Biochemist: The target is an HPr family phosphocarrier protein from Bacillaceae: MMEQEITVTIKDGLHARPAADLVKKLGTVSSAVQLYSGQKEYNPKSIISLMSGTIKEGETIRVVVTGSDEEETMAWLNDFFAGKTL

The starting nanobody, numbered sequentially rather than by an antibody scheme, is: QVQLVQSGGGLVQAGGSLRLSCAASVRLNNNIIVGWYRQAPGKQRELVADIFNERRINYADSGKGRFTISRDNAKNTVYLQMNRLKPEDTAVYYCHALGVLNVGDEAWGQGTQVTVSS

Computed backbone of the complex, before any changes:
Amino acid sequence: MMEQEITVTIKDGLHARPAADLVKKLGTVSSAVQLYSGQKEYNPKSIISLMSGTIKEGETIRVVVTGSDEEETMAWLNDFFAGKTL
Amino acid sequence: QVQLVQSGGGLVQAGGSLRLSCAASVRLNNNIIVGWYRQAPGKQRELVADIFNERRINYADSGKGRFTISRDNAKNTVYLQMNRLKPEDTAVYYCHALGVLNVGDEAWGQGTQVTVSS
Repeated sequence: MMEQEITVTIKDGLHARPAADLVKKLGTVSSAVQLYSGQKEYNPKSIISLMSGTIKEGETIRVVVTGSDEEETMAWLNDFFAGKTL
Repeated sequence: QVQLVQSGGGLVQAGGSLRLSCAASVRLNNNIIVGWYRQAPGKQRELVADIFNERRINYADSGKGRFTISRDNAKNTVYLQMNRLKPEDTAVYYCHALGVLNVGDEAWGQGTQVTVSS
């Protein structure tokens, strides 16, 4: 299990397009992933979950990754939330 | 497969208003996120607004307070009302649709030019 706080530097926050990119990428990893923003928990493998609230630019979120590919998954998540979209 | 046909846009003086429309070839329902993006010359395409349902609307800071996104599922159409337009709003505006049941199911409109003169 890996746990990190990540500051979201995606321009305009986690809106529909980056949320879709996140869901698509995490569909290819085996690790379980959970995001926490204040009191709200998100399942980032579900676009409906991600769109149930607002993760804003500049916000710090808590990220928990558990699985066989947790190191690679966490590294990608750090890049993703830094706004390094491919 | 999915086609988005845009209308509206054109030339307007600063302080003016425009309403952009985007008609979809498929049913717009609560399983589709719709939005508007814009791209000015030499800049990257950026969010203007998106809407999942009436409770989940997101506006980029550049147009917040001036722009309003809405959807009319009965008319299969998404709108962007743009008020108090500035020269900085000059760009090609694109509508966007994203399926929530299959996030790879994405479509873009053809683009419409908005030009705001001083």

Structural biologist: All structures and binding changes here are computational predictions, not experimental observations.

Biochemist: What does R56K/V100Y do to the nanobody?

Structural biologist: In CDR2, Arg56 lies against target Met51 and hydrogen-bonds to its backbone; in CDR3, Val100 touches target Ile47. Computed binding goes down. No reliable pose emerges to show which mutation is responsible.

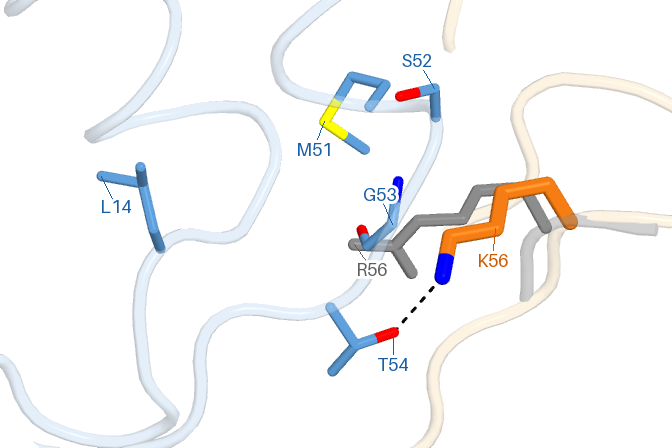
R56K near target Met51 and Ser52, with the old side chain gray, the new one orange and target residues blue. Each close-up shows one of several predicted models, with close polar atoms joined by dashes; the discussion ignores those that don't recur across predictions.

Biochemist: And F52N/L98I?

Structural biologist: Phe52 in CDR2 rests on target Met51, and Leu98 in CDR3 covers target Ala16 and Ala20. The design ranks lower. Its placement is uncertain, but added polarity or altered branching could disturb these nonpolar contacts.

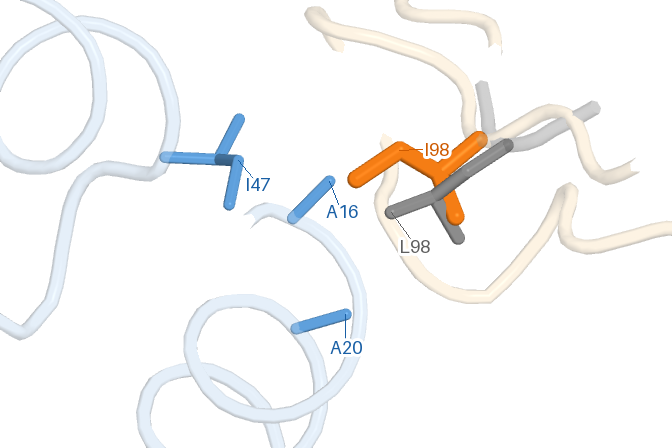
L98I beside target Ala16, Ala20 and Ile47.

Biochemist: How does I33L/R56K fare?

Structural biologist: Ile33 in CDR1 touches target Ala16, while Arg56 holds target Met51. This is expected to be a weaker binder, with no trustworthy geometry to explain why.

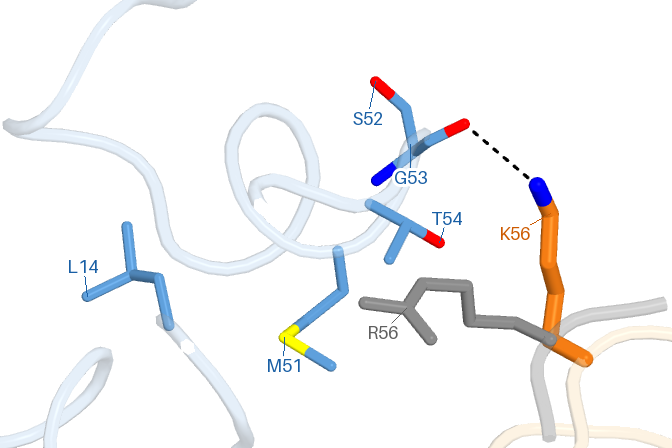
R56K alongside target Met51, Ser52 and Gly53.

Biochemist: What about R56Y/V100I?

Structural biologist: The original residues meet target Met51 and Ile47, respectively. Computed binding goes down sharply. The pose is unresolved, and either mutation could contribute.

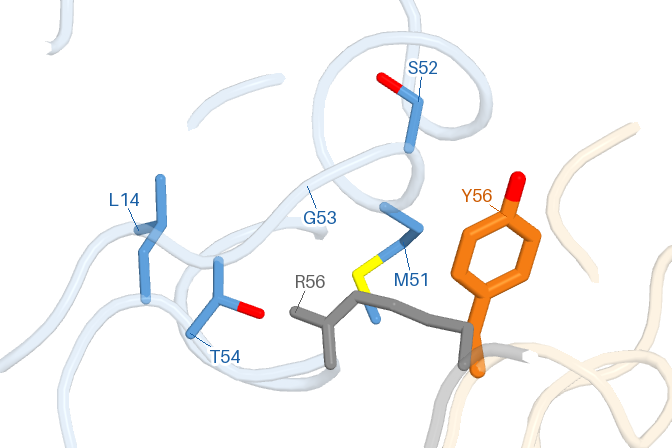
R56Y laid onto the incumbent's pose, near target Met51 and Ser52.

Biochemist: And F52Y/R56T?

Structural biologist: Both original side chains lean on target Met51. The pair ranks lower. Disrupted packing around that methionine is plausible, though the new contacts are unclear.

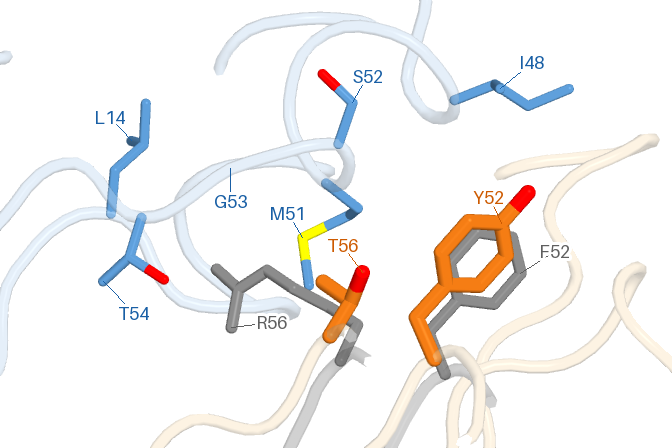
F52Y/R56T with target Ile48, Met51 and Ser52.

Biochemist: What does R56K do alone?

Structural biologist: It replaces the arginine bonded to target Met51's backbone. Computed binding is about unchanged, and the start remains the incumbent. Lysine bonds to target Ser52's backbone and touches Ser52 and Gly53, so another long, positive donor apparently serves. That points to V100Y and I33L in the earlier losses, at least alongside lysine.

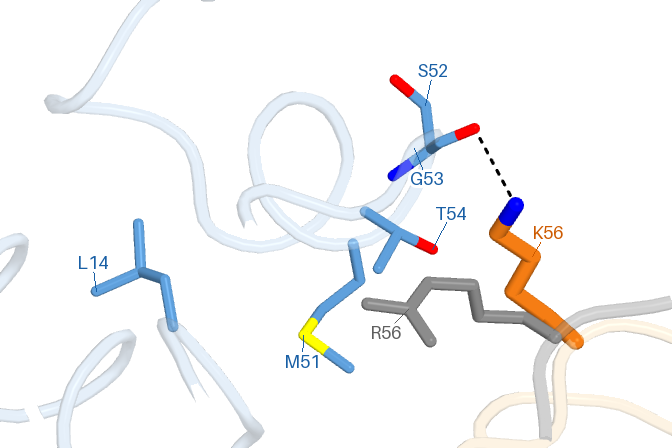
R56K beside the target stretch from Met51 to Thr54.

Biochemist: And R56Y alone?

Structural biologist: The same contacts with target Met51 are at stake. The design ranks far lower and has no dependable pose. A rigid ring may be unable to reach the backbone as arginine and lysine do, which could also account for R56Y/V100I.

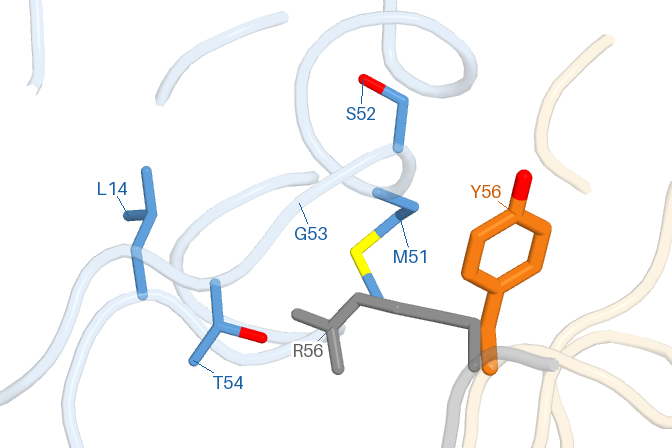
R56Y superimposed on the incumbent's pose, with target Met51, Ser52 and Gly53.

Biochemist: What happens with F52S?

Structural biologist: It removes the ring resting on target Met51. Computed binding goes down steeply. The arrangement is uncertain, but serine is probably too small and polar to cover methionine.

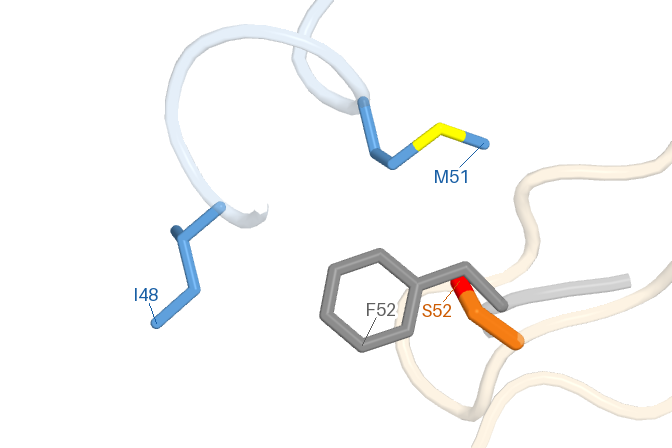
F52S laid onto the incumbent's pose, near target Ile48 and Met51.

Biochemist: How about G99S?

Structural biologist: Gly99 in CDR3 has no persistent target contact. The design ranks higher and becomes the incumbent. Ser99 has none either, but binder Val103 gains contact with target Ala20, while binder Glu106 loses its salt bridge to target Arg17. Serine may act indirectly by restricting the loop's flexibility.

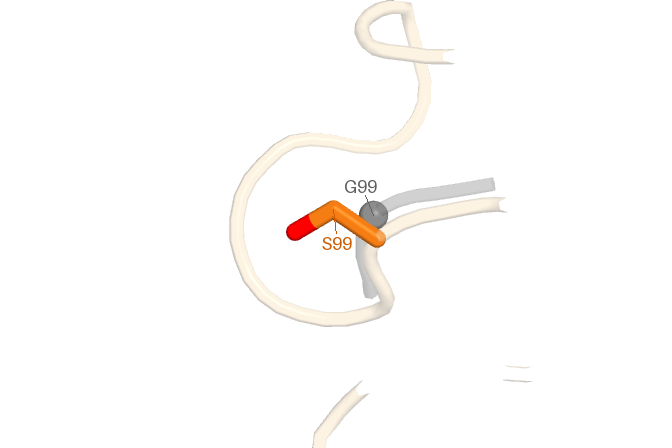
G99S, with no target residue close enough to draw.

Biochemist: And I33G/V103Q?

Structural biologist: Ile33 now touches target Ala16 and Met51; Val103 in CDR3 sits among target Ala20, Val23, Lys24 and Ile47. A much weaker binder is expected. Without a credible pose, I can only suspect lost packing at 33, a polar amide in a largely nonpolar patch, or both.

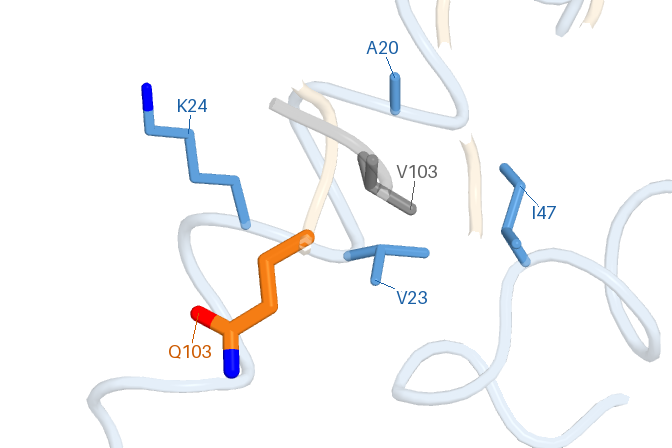
V103Q among target Ala20, Val23, Lys24 and Ile47.

Biochemist: What does N58R/V100E do?

Structural biologist: Asn58 in CDR2 only grazes target Asp12 and His15; Val100 contacts target Ile47 and Ile48. Computed binding goes up, and both mutations carry forward. Arg58 bonds to target Leu14's backbone and lies against His15. Glu100 keeps both isoleucine contacts and adds hydrogen bonds to target Ser46 and Ile47's backbone, plausibly because a carboxylate suits the exposed amides at a helix's start.

Elsewhere, binder Tyr37 gains a bond to target Arg17's backbone and binder Phe52 reaches target Ile48 and Ser52, while binder Ile33 leaves target Ala16. Neither mutation can be credited separately.

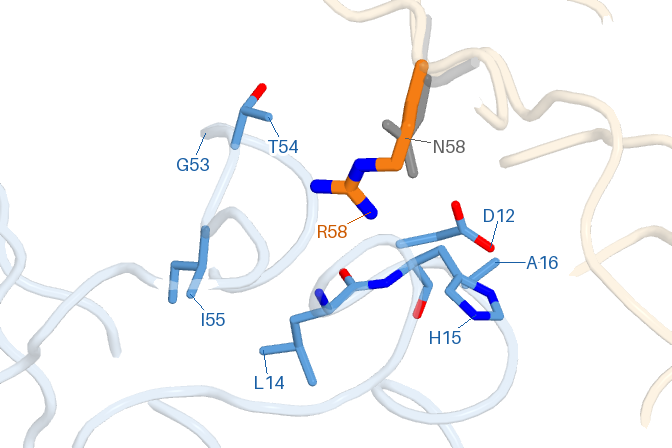
N58R near target Asp12, Leu14 and His15.

Biochemist: And F52L/R55E?

Structural biologist: Phe52 touches target Ile48, Met51 and Ser52; Arg55, also in CDR2, has no stable target partner. The pair ranks higher and becomes the incumbent. Leu52 retains only target Met51, and Glu55 makes no lasting contact, so the contacts don't explain the gain.

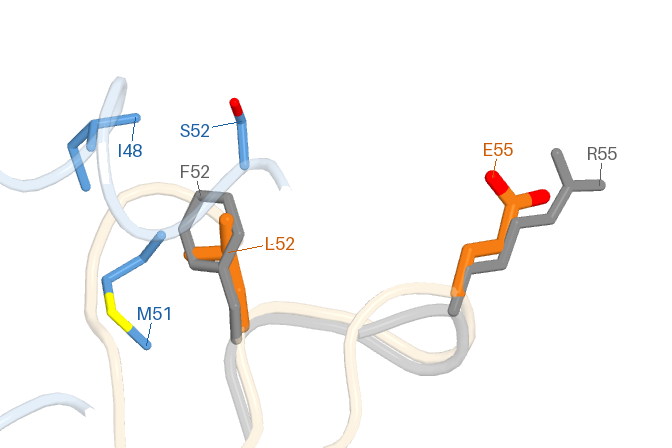
F52L/R55E with target Ile48, Met51 and Ser52.

Biochemist: How does R56K/L98S compare?

Structural biologist: Arg56 now bonds to target Ser52's backbone and touches Ser52 and Gly53, near the target's similarly charged Lys40. Leu98 covers target Ala16, Ala20 and Ile47. Computed binding goes far down, leaving the pose uncertain. Lysine's earlier tolerance suggests that losing leucine's packing is the problem, although the background has changed.

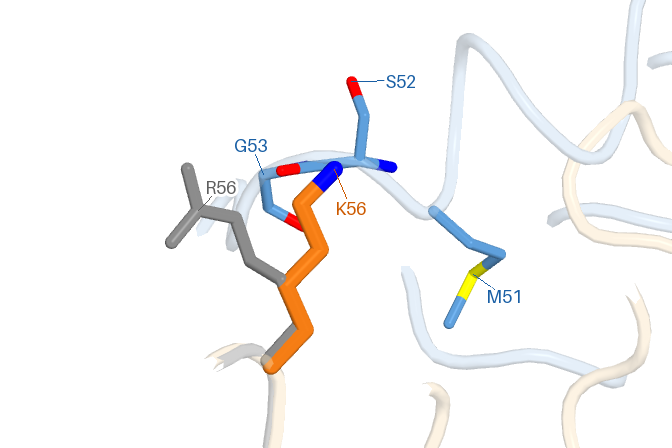
R56K overlaid on the incumbent's pose, beside target Met51, Ser52 and Gly53.

Biochemist: What about L52M/L98P?

Structural biologist: Leu52 meets target Met51, and Leu98 spans target Ala16, Ala20 and Ile47. This ranks much lower, with no settled placement. Proline could both remove packing and distort CDR3, but its effect isn't isolated.

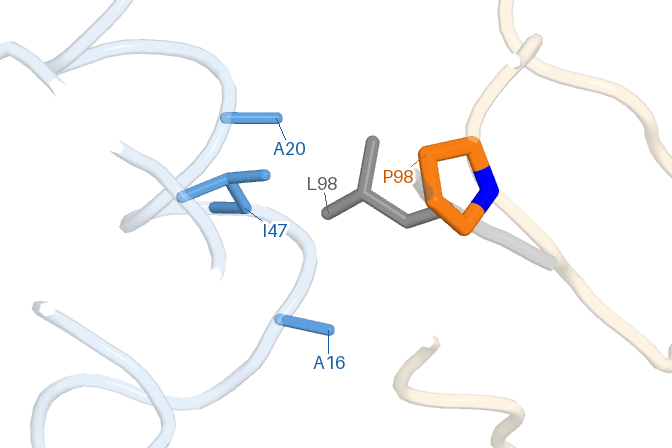
L98P laid onto the incumbent's pose, with target Ala16, Ala20 and Ile47.

Biochemist: And S99R?

Structural biologist: Ser99 just brushes target Ile47. The design is expected to be a weaker binder. Arginine finds no consistent target partner, so contacts offer little explanation; perhaps this loop prefers a small side chain to either none or a bulky one.

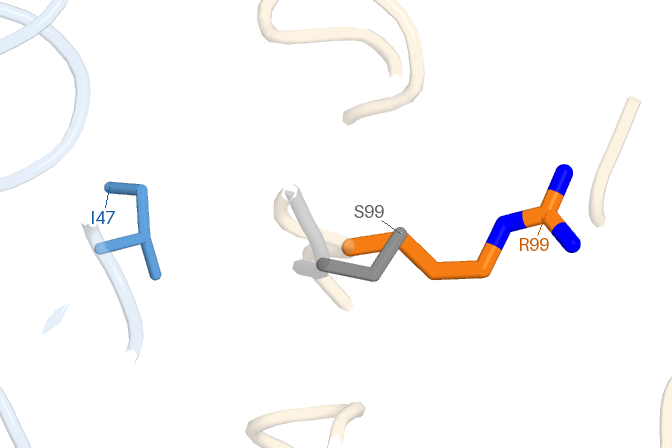
S99R near target Ile47.

Biochemist: What comes of I33P/H96N?

Structural biologist: Ile33 now lies against target Ile47 and Met51, and His96 in CDR3 against target Ala16. Computed binding goes down substantially. The new contacts can't be assigned, but proline might strain the backbone, and asparagine might cover less surface.

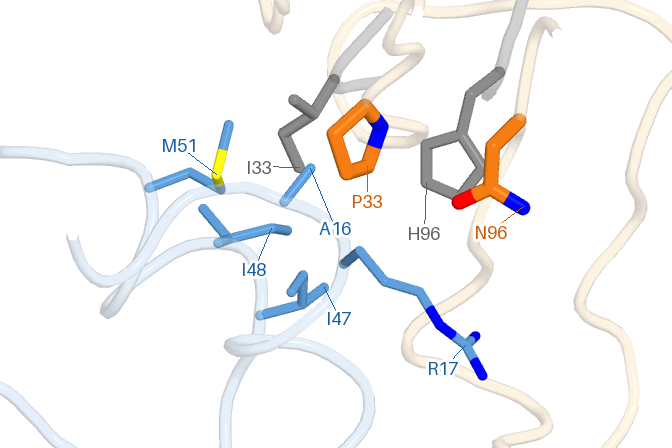
I33P/H96N near target Ala16, Arg17, Ile47 and Met51.

Biochemist: And L52Q/R56N?

Structural biologist: Leu52 and Arg56 together cover target Met51 through Gly53. The design ranks far lower. No pose is convincing, though glutamine may be too polar for the methionine and asparagine too short to reach the backbone.

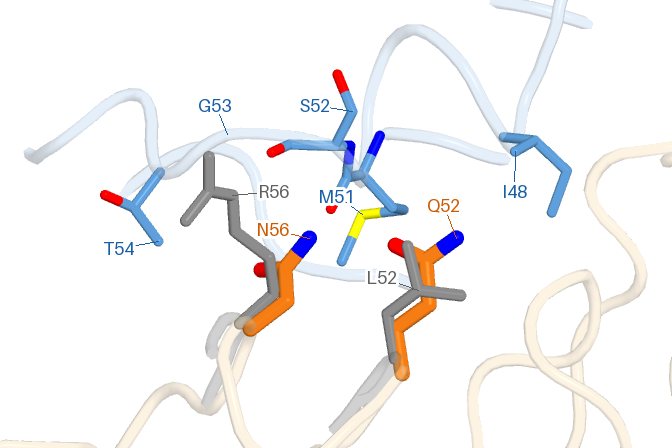
L52Q/R56N superimposed on the incumbent's pose, near target Met51, Ser52 and Gly53.

Biochemist: What does R58Y do?

Structural biologist: In the incumbent, Arg58 bonds to the backbones of target Asp12, Leu14 and Ile55 and touches target His15 and Thr54. Computed binding goes down. Tyrosine keeps only the Thr54 contact, probably because it cannot donate hydrogen bonds in several directions as arginine can. Binder Ile33 regains target Ala16 and binder Glu106 forms a salt bridge with target Lys24, apparently without compensating.

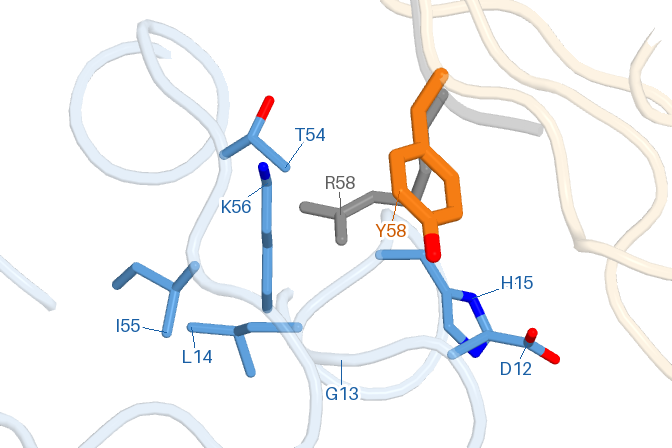
R58Y among target Asp12, Leu14, His15, Thr54 and Ile55.

Biochemist: And L52G/R58H?

Structural biologist: Leu52 covers target Met51, while Arg58 makes those backbone bonds. A far weaker binder is expected. The geometry is unreliable, but glycine offers no side chain for packing, and histidine probably lacks the reach.

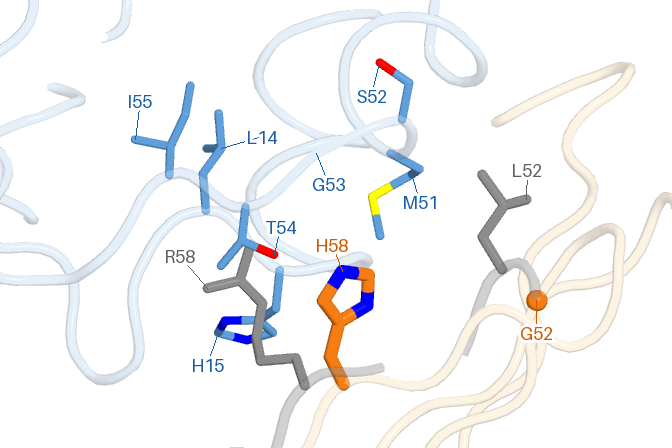
L52G/R58H with target Leu14, His15, Met51 and Thr54.

Biochemist: Which design ranks highest overall?

Structural biologist: The one carrying F52L/R55E/N58R/G99S/V100E, which ranks far higher than the start and has a confidently predicted interface: QVQLVQSGGGLVQAGGSLRLSCAASVRLNNNIIVGWYRQAPGKQRELVADILNEERIRYADSGKGRFTISRDNAKNTVYLQMNRLKPEDTAVYYCHALSELNVGDEAWGQGTQVTVSS

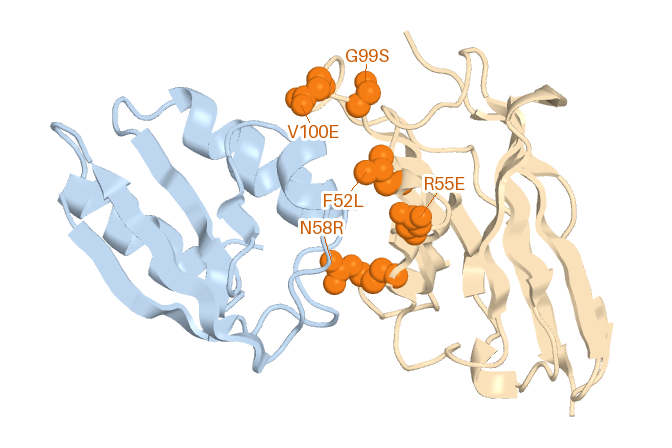
The final complex, with the target pale blue, the binder pale orange and side chains that differ from the start as orange spheres.

Biochemist: So what does this target want from a binder?

Structural biologist: The predictions favor nonpolar cover for its helices: binder Ile33, Leu52, Leu98 and Val103 over target Ala16, Ala20, Val23, Ile47 and Met51. Around that patch, they favor hydrogen bonds to the target's backbone, from arginine at 58, a long positive side chain at 56 and glutamate at 100, though the glutamate is never assessed alone. Serine is preferred at 99.

Binder Asp50 also bonds to target Ala16's backbone. From the framework, Tyr37, Leu47 and Trp108 gather around target His15 and Arg17, and Glu46 pairs with target Lys11; these positions remain untested.

The predictions argue against tyrosine at 56 or 58, serine at 52 and arginine at 99. Less directly, since the evidence comes from paired mutations, they discourage tyrosine at 100 and putting glycine, proline or polar side chains into the nonpolar patch.